Client: The target is general stress protein 13 from Lactobacillales, possibly just one domain of it. Its sequence is: MKIGDKLKGVITGIKPYGAFVSLENGTTGLIHISEIKTGYIDNIYNTLKVDQDVLVQVVDFDEFTQKASLSLRTLEEEKIKFLIATVSQIVD

My starting minibinder is: SAVERLIKRYNFGASPIMARAVEVAGERLGERKMDRLMEKVERDPYRFQRLATKELMKLPPDAGEGDPELEIQILADILVKVIRRVLN

Predicted starting complex, target first:
Amino acid sequence: MKIGDKLKGVITGIKPYGAFVSLENGTTGLIHISEIKTGYIDNIYNTLKVDQDVLVQVVDFDEFTQKASLSLRTLEEEKIKFLIATVSQIVD
Amino acid sequence: SAVERLIKRYNFGASPIMARAVEVAGERLGERKMDRLMEKVERDPYRFQRLATKELMKLPPDAGEGDPELEIQILADILVKVIRRVLN
């Protein structure tokens, strides 16, 4: 597992500080509340659900605990940047 | 206030328990330290985020479960620890 890896996972628990994810490679990770999206979140419990399938990006990995820090925000930003670049090529 | 700015910057308001934990941490540290934190956060927002995430992942998943006041205190203790590290 490396920083920047994109992995599928399932949300296993929602806490005030984020959502725990069981990743396809058997690792457990946390999506911190600030990494869920780029914009405002009214309520984390309305944004994510236990048993929800997600695609996440590894933003840190602790070798001692074998747990990953995960993000949905970085993937959202990457998608937006790709769309902006594509539109720029078409217009000009 | 510094507490309100921190809550907004990191979306801590998406959880009432987390927002309350930030308020409790701010009360313990005092306004001067919270202002210093916000100065550092404005310059480098990712150090606080990384340290907070690392410490929060160390919690047992059931820490304070079923007792909102205990959960608030546990989270506030972590926030105070992280903020003191950022201010060092």
């Amino acid at each position: 597992m490396k920083i920047g890896d994109k992995l599928k996972g399932v949300i296993t628990g929602i806490k005030p500080y984020g959502a725990f994810v069981s990743l396809e490679n058997g690792t457990t990770g946390l999506i911190h509340i600030s990494e869920i999206k780029t914009g405002y979140i009214d309520n984390i419990y309305n944004t994510l659900k236990v048993d929800q399938d997600v695609l996440v990006q590894v933003v840190d990995f602790d070798e001692f605990t074998q747990k990953a820090s995960l993000s949905l925000r970085t993937l959202e930003e990457e998608k937006i940047k790709f769309l902006i670049a594509t539109v720029s090529q078409i217009v000009d | 206030s510094a507490v309100e700015r921190l809550i907004k910057r990191y979306n801590f308001g998406a959880s009432p328990i987390m927002a309350r934990a930030v308020e409790v941490a701010g009360e313990r540290l005092g306004e001067r330290k919270m202002d210093r934190l916000m100065e550092k956060v404005e310059r480098d927002p990712y150090r606080f985020q990384r340290l907070a995430t690392k410490e929060l992942m160390k919690l047992p998943p059931d820490a304070g479960e079923g007792d909102p006041e205990l959960e608030i205190q546990i989270l506030a203790d972590i926030l105070v620890k992280v903020i003191r590290r950022v201010l060092n």

What is the site like?

Consultant: It spans strands, loops and short helical stretches of the target, mixing hydrophobic, polar and charged side chains. All structures and binding effects here are computed, not measured in a laboratory. The starting design has no reliably predicted placement on the target.

Client: Does T53S, in the binder's fourth helix, compromise binding?

Consultant: No, it is predicted to match the start. Serine keeps the hydroxyl and drops a methyl group, and the binder still finds no definite position.

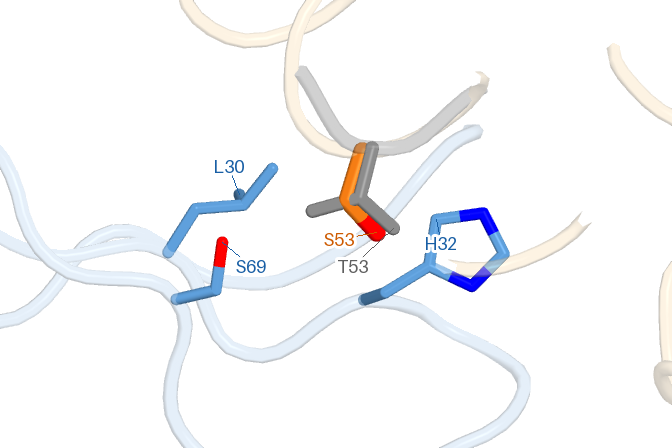
T53S near target Leu30, His32 and Ser69, with the old side chain gray, the new one orange and target residues blue. Dashes in these pictures mark polar contacts in a single prediction; some don't hold up in repeat predictions, and the text doesn't count them.

Client: Would M18Q, E65D and L75F together make the binder better?

Consultant: Probably not; the prediction looks worse. The second helix gains a polar group, a loop acid shortens and the fifth helix gains an aromatic ring. Neither design docks convincingly, so contacts cannot explain the decline.

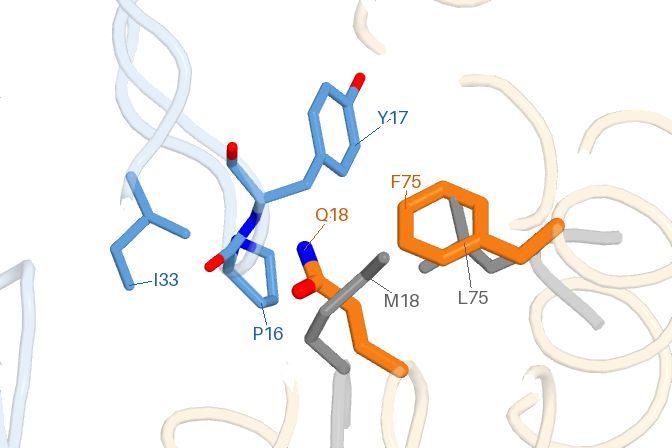
M18Q and L75F with target Pro16, Tyr17 and Ile33.

Client: After P61S, does the binder attach better?

Consultant: No, it is predicted to attach less well. Losing proline may loosen this binder loop, but there is no dependable pose to check that against.

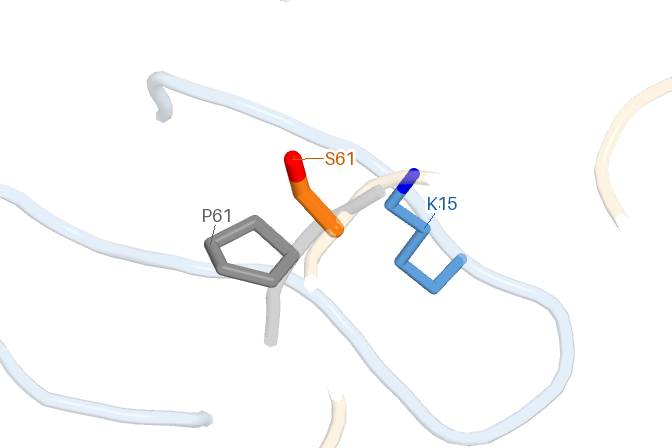
P61S beside target Lys15.

Client: Is the variant with T53S, K54R and M57L worse at binding?

Consultant: No, it is predicted to be better, and becomes the best design so far. A defined pose now appears. On the binder's fourth helix, Arg54 forms salt bridges with target Asp60 and Asp62, Leu57 rests against target Leu30 and Lys67, and Ser53 only grazes the surface. Arginine suits paired acids, and leucine suits a hydrophobic patch. T53S alone changed little, but the gain cannot be assigned to any single replacement.

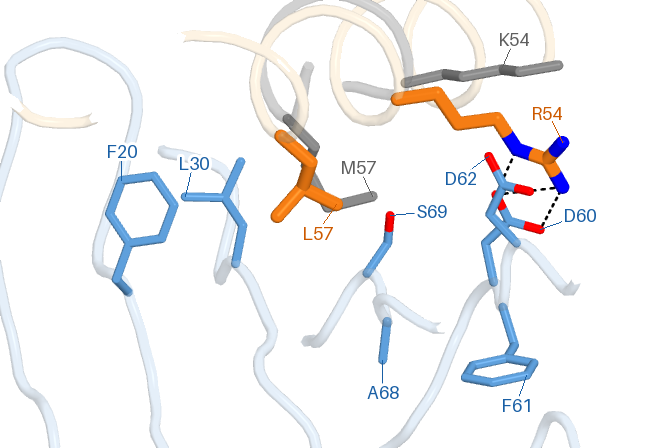
M57L and K54R with target Phe20, Leu30, Asp60 and Asp62.

Client: Do Q49K, L75A and I78V compromise that design's binding?

Consultant: Yes, the prediction is worse. Binder Gln49 hydrogen-bonds to target Glu35; lysine makes a salt bridge there instead, but sits near the target's like-charged Arg73. Binder Ala75 loses leucine's contact with target Tyr17, while position 78 has no lasting contact either way. Binder Glu71 also leaves target Pro16, though binder Leu56 gains target Leu30. Repulsion and lost packing could both contribute.

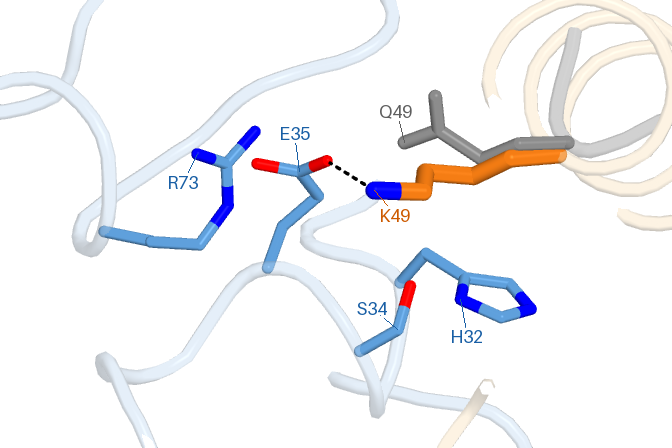
Q49K among target His32, Ser34, Glu35 and Arg73.

Client: Would E65Q, E71R and L75A improve the binder?

Consultant: Probably not; it looks far worse, with no reliable pose. In the best design so far, binder Glu65 brushes target Lys15, while Glu71 and Leu75 lie against target Pro16 and Tyr17. Removing the acids and trimming the leucine may undermine the hold on that loop, though their effects are inseparable here.

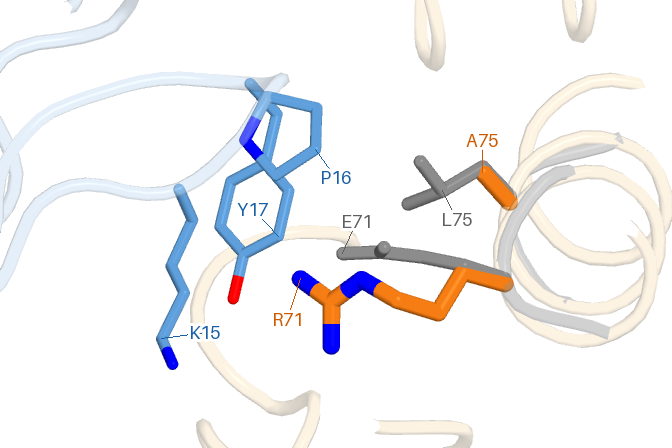
E71R and L75A, laid onto the earlier design's pose, with target Lys15, Pro16 and Tyr17.

Client: Does the binder attach better after F12Y?

Consultant: Yes, far better in the prediction, so we carry it forward. Phe12, in a binder loop, already lies against target His32 and Ile33. Tyrosine keeps that packing and adds a hydrogen bond to His32, which binder Tyr10 and Gln49 now touch too. The added hydroxyl plausibly fixes the ring in place and settles its neighbours.

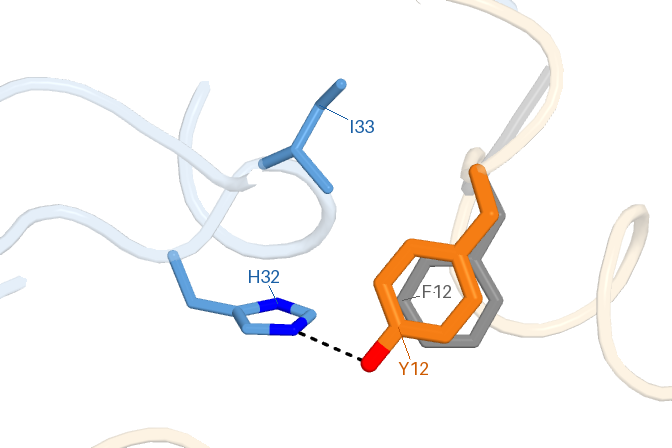
F12Y against target His32 and Ile33.

Client: Is the N11R variant worse at binding than the best design so far?

Consultant: No, they are predicted to be comparable, so asparagine stays. Binder Asn11 hydrogen-bonds to the backbone of target Gly39 and Ile41. Arginine instead reaches the backbone of target Lys37, Thr38 and Gly39 and leans on Ser34, which binder Tyr10 releases. It looks like an even trade.

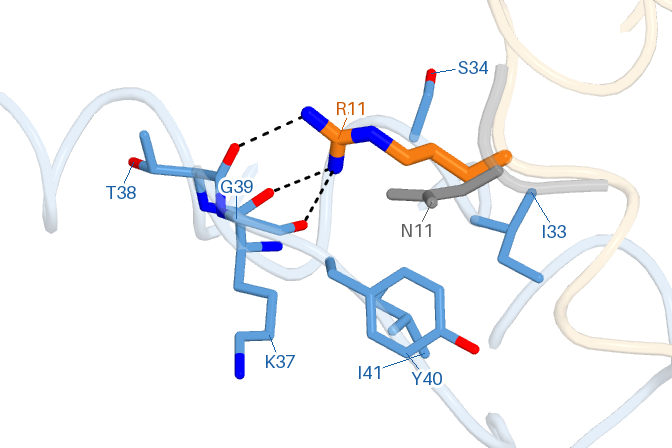
N11R with target Ser34, Lys37, Thr38, Gly39 and Ile41.

Client: Does K33R, in the binder's third helix, compromise binding?

Consultant: No, the predictions match, and lysine stays. The charge is conserved, and neither side chain keeps contact with the target.

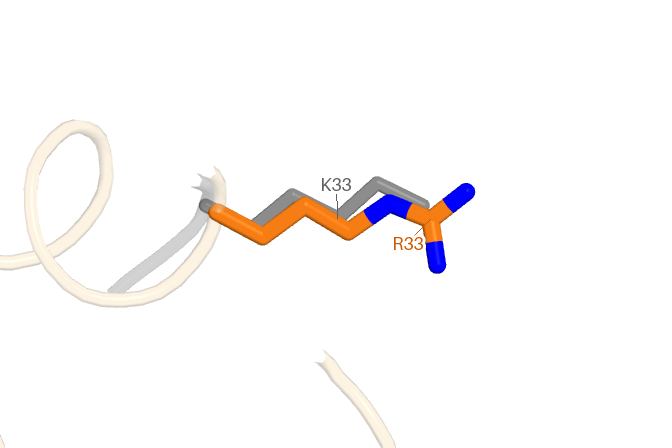
K33R, with no target residue close enough to draw.

Client: Would N11H, S53D and E71R make the binder better?

Consultant: Probably not; it looks far worse, and the pose becomes uncertain. The replacements affect binder Asn11's backbone hydrogen bonds and Glu71's contact with target Pro16. They also put a charge where binder Ser53 skims target Leu30, His32 and Ser69, and burying an acid there could be costly. E71R features in another large predicted loss, but is never tested alone.

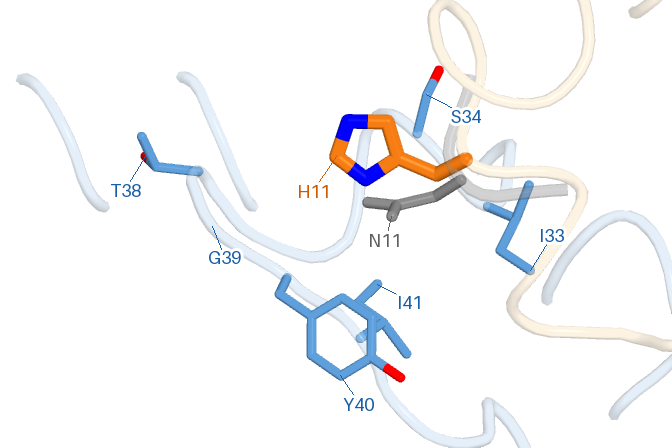
N11H with target Ile33, Ser34, Gly39 and Ile41.

Client: With V41I, R54A and L57R, does the binder attach better?

Consultant: No, it is predicted to attach far less well, with no settled position. Binder Val41 has no stable target contact to lose. Alanine, however, cannot make binder Arg54's salt bridges, and arginine brings charge where binder Leu57 nestles against target Phe20, Gly29, Leu30 and Lys67. Those replacements are the likelier causes.

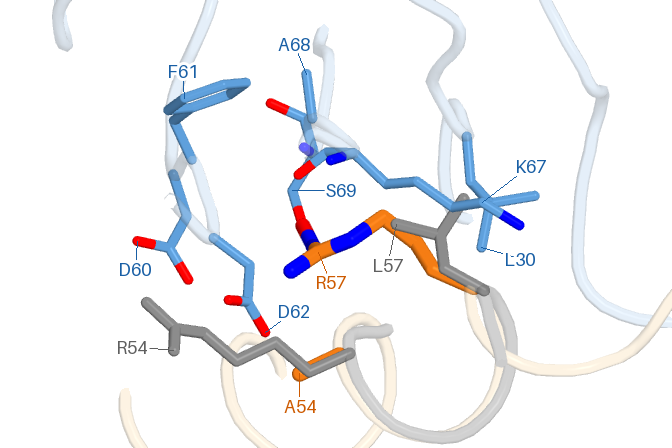
L57R and R54A with target Leu30, Asp60, Asp62 and Lys67.

Client: Is the Q49L variant worse at binding?

Consultant: No, it is predicted to be better, and becomes the best design so far. Binder Leu49 gives up glutamine's hydrogen bonds to target Ser34 and Glu35 but still presses against His32 and Glu35. Those bonds may barely repay the cost of shedding water, whereas leucine covers the surface without that penalty.

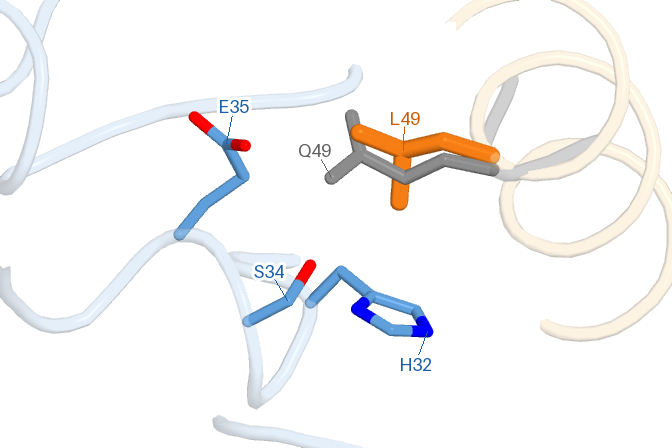
Q49L beside target His32, Ser34 and Glu35.

Client: Do N11R, A19G and K33R compromise binding?

Consultant: No, the variant is predicted to match the best design so far, which stays. Binder Asn11 here touches target Ile33 and hydrogen-bonds to the Gly39 backbone; arginine swaps these for contact with target Ser34, which binder Tyr10 loses. Binder positions 19 and 33 make no sustained target contact before or after.

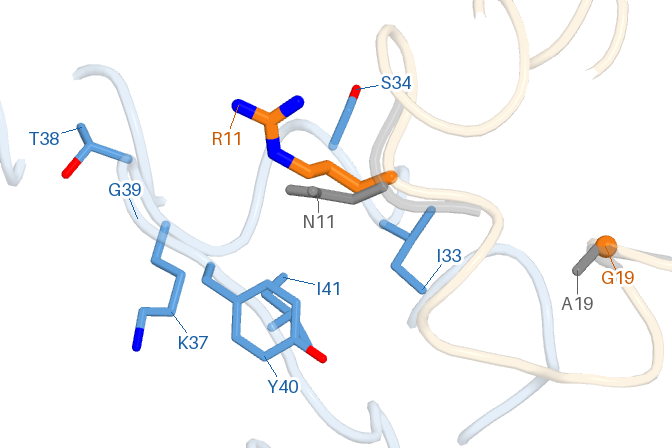
N11R and A19G, with target Ile33, Ser34 and Gly39.

Client: Would N11R alone make the current design better?

Consultant: Probably not; the prediction looks unchanged, and we keep asparagine. Binder Arg11 hydrogen-bonds to the backbone of target Thr38 and Gly39, but again takes up Ser34 as binder Tyr10 lets go. Contacts shift without an evident gain.

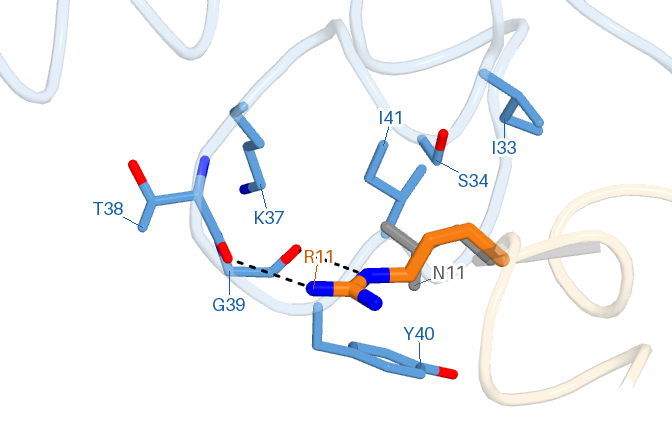
N11R with target Ile33, Ser34, Thr38 and Gly39.

Client: After L49A, does the binder attach better?

Consultant: No, it is predicted to attach far less well. Alanine loses binder Leu49's contacts with target His32 and Glu35. Being nonpolar is apparently not enough; the side chain must also reach the surface.

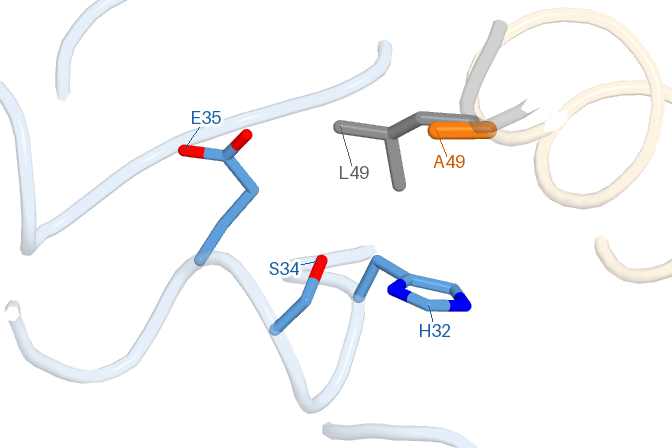
L49A near target His32, Ser34 and Glu35.

Client: Is the D35E variant worse at binding?

Consultant: No, they are comparable in the prediction, so aspartate stays. This position in the binder's third helix remains acidic and does not engage the target with either side chain.

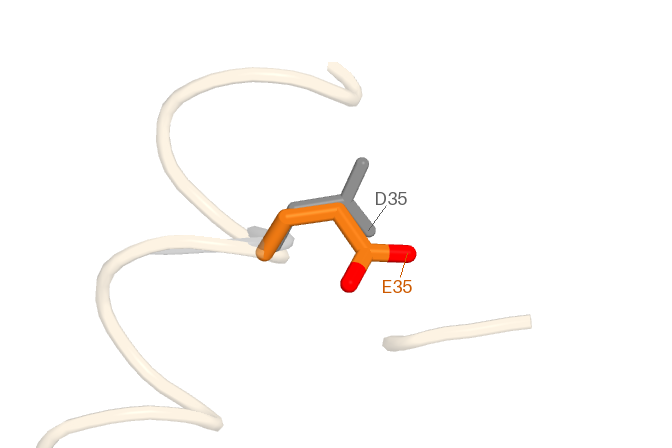
D35E, with no target residue near enough to show.

Client: Which design is best overall?

Consultant: The one carrying F12Y, Q49L, T53S, K54R and M57L. It is predicted to bind far better than the start, with a confidently modelled interface. Its sequence is: SAVERLIKRYNYGASPIMARAVEVAGERLGERKMDRLMEKVERDPYRFLRLASRELLKLPPDAGEGDPELEIQILADILVKVIRRVLN

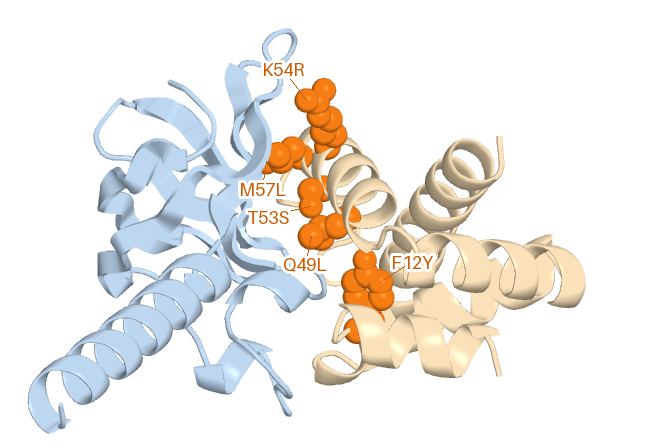
The final complex, with the target pale blue, the binder pale orange and side chains that differ from the start as orange spheres.

Client: What does this target want from a binder?

Consultant: The predictions most clearly favor tyrosine at binder position 12, packing against target His32 and Ile33 with a hydrogen bond to His32, and a sizeable hydrophobic side chain at 49, covering target His32 and Glu35. With less direct evidence, they favor arginine at 54 facing target Asp60 and Asp62, leucine at 57 against target Phe20 and Leu30, and a small neutral residue at 53. Binder Met18, Glu71 and Leu75 cover the target's Pro16 and Tyr17 loop and seem worth keeping.

Binder position 11 accepts asparagine or arginine, and conservative replacements at 33 and 35 change little. The predictions argue against shrinking position 49 to alanine. From combined replacements only, they also caution against positive charge at 49, 57 or 71, an acid at 53, and alanine at 54 or 75.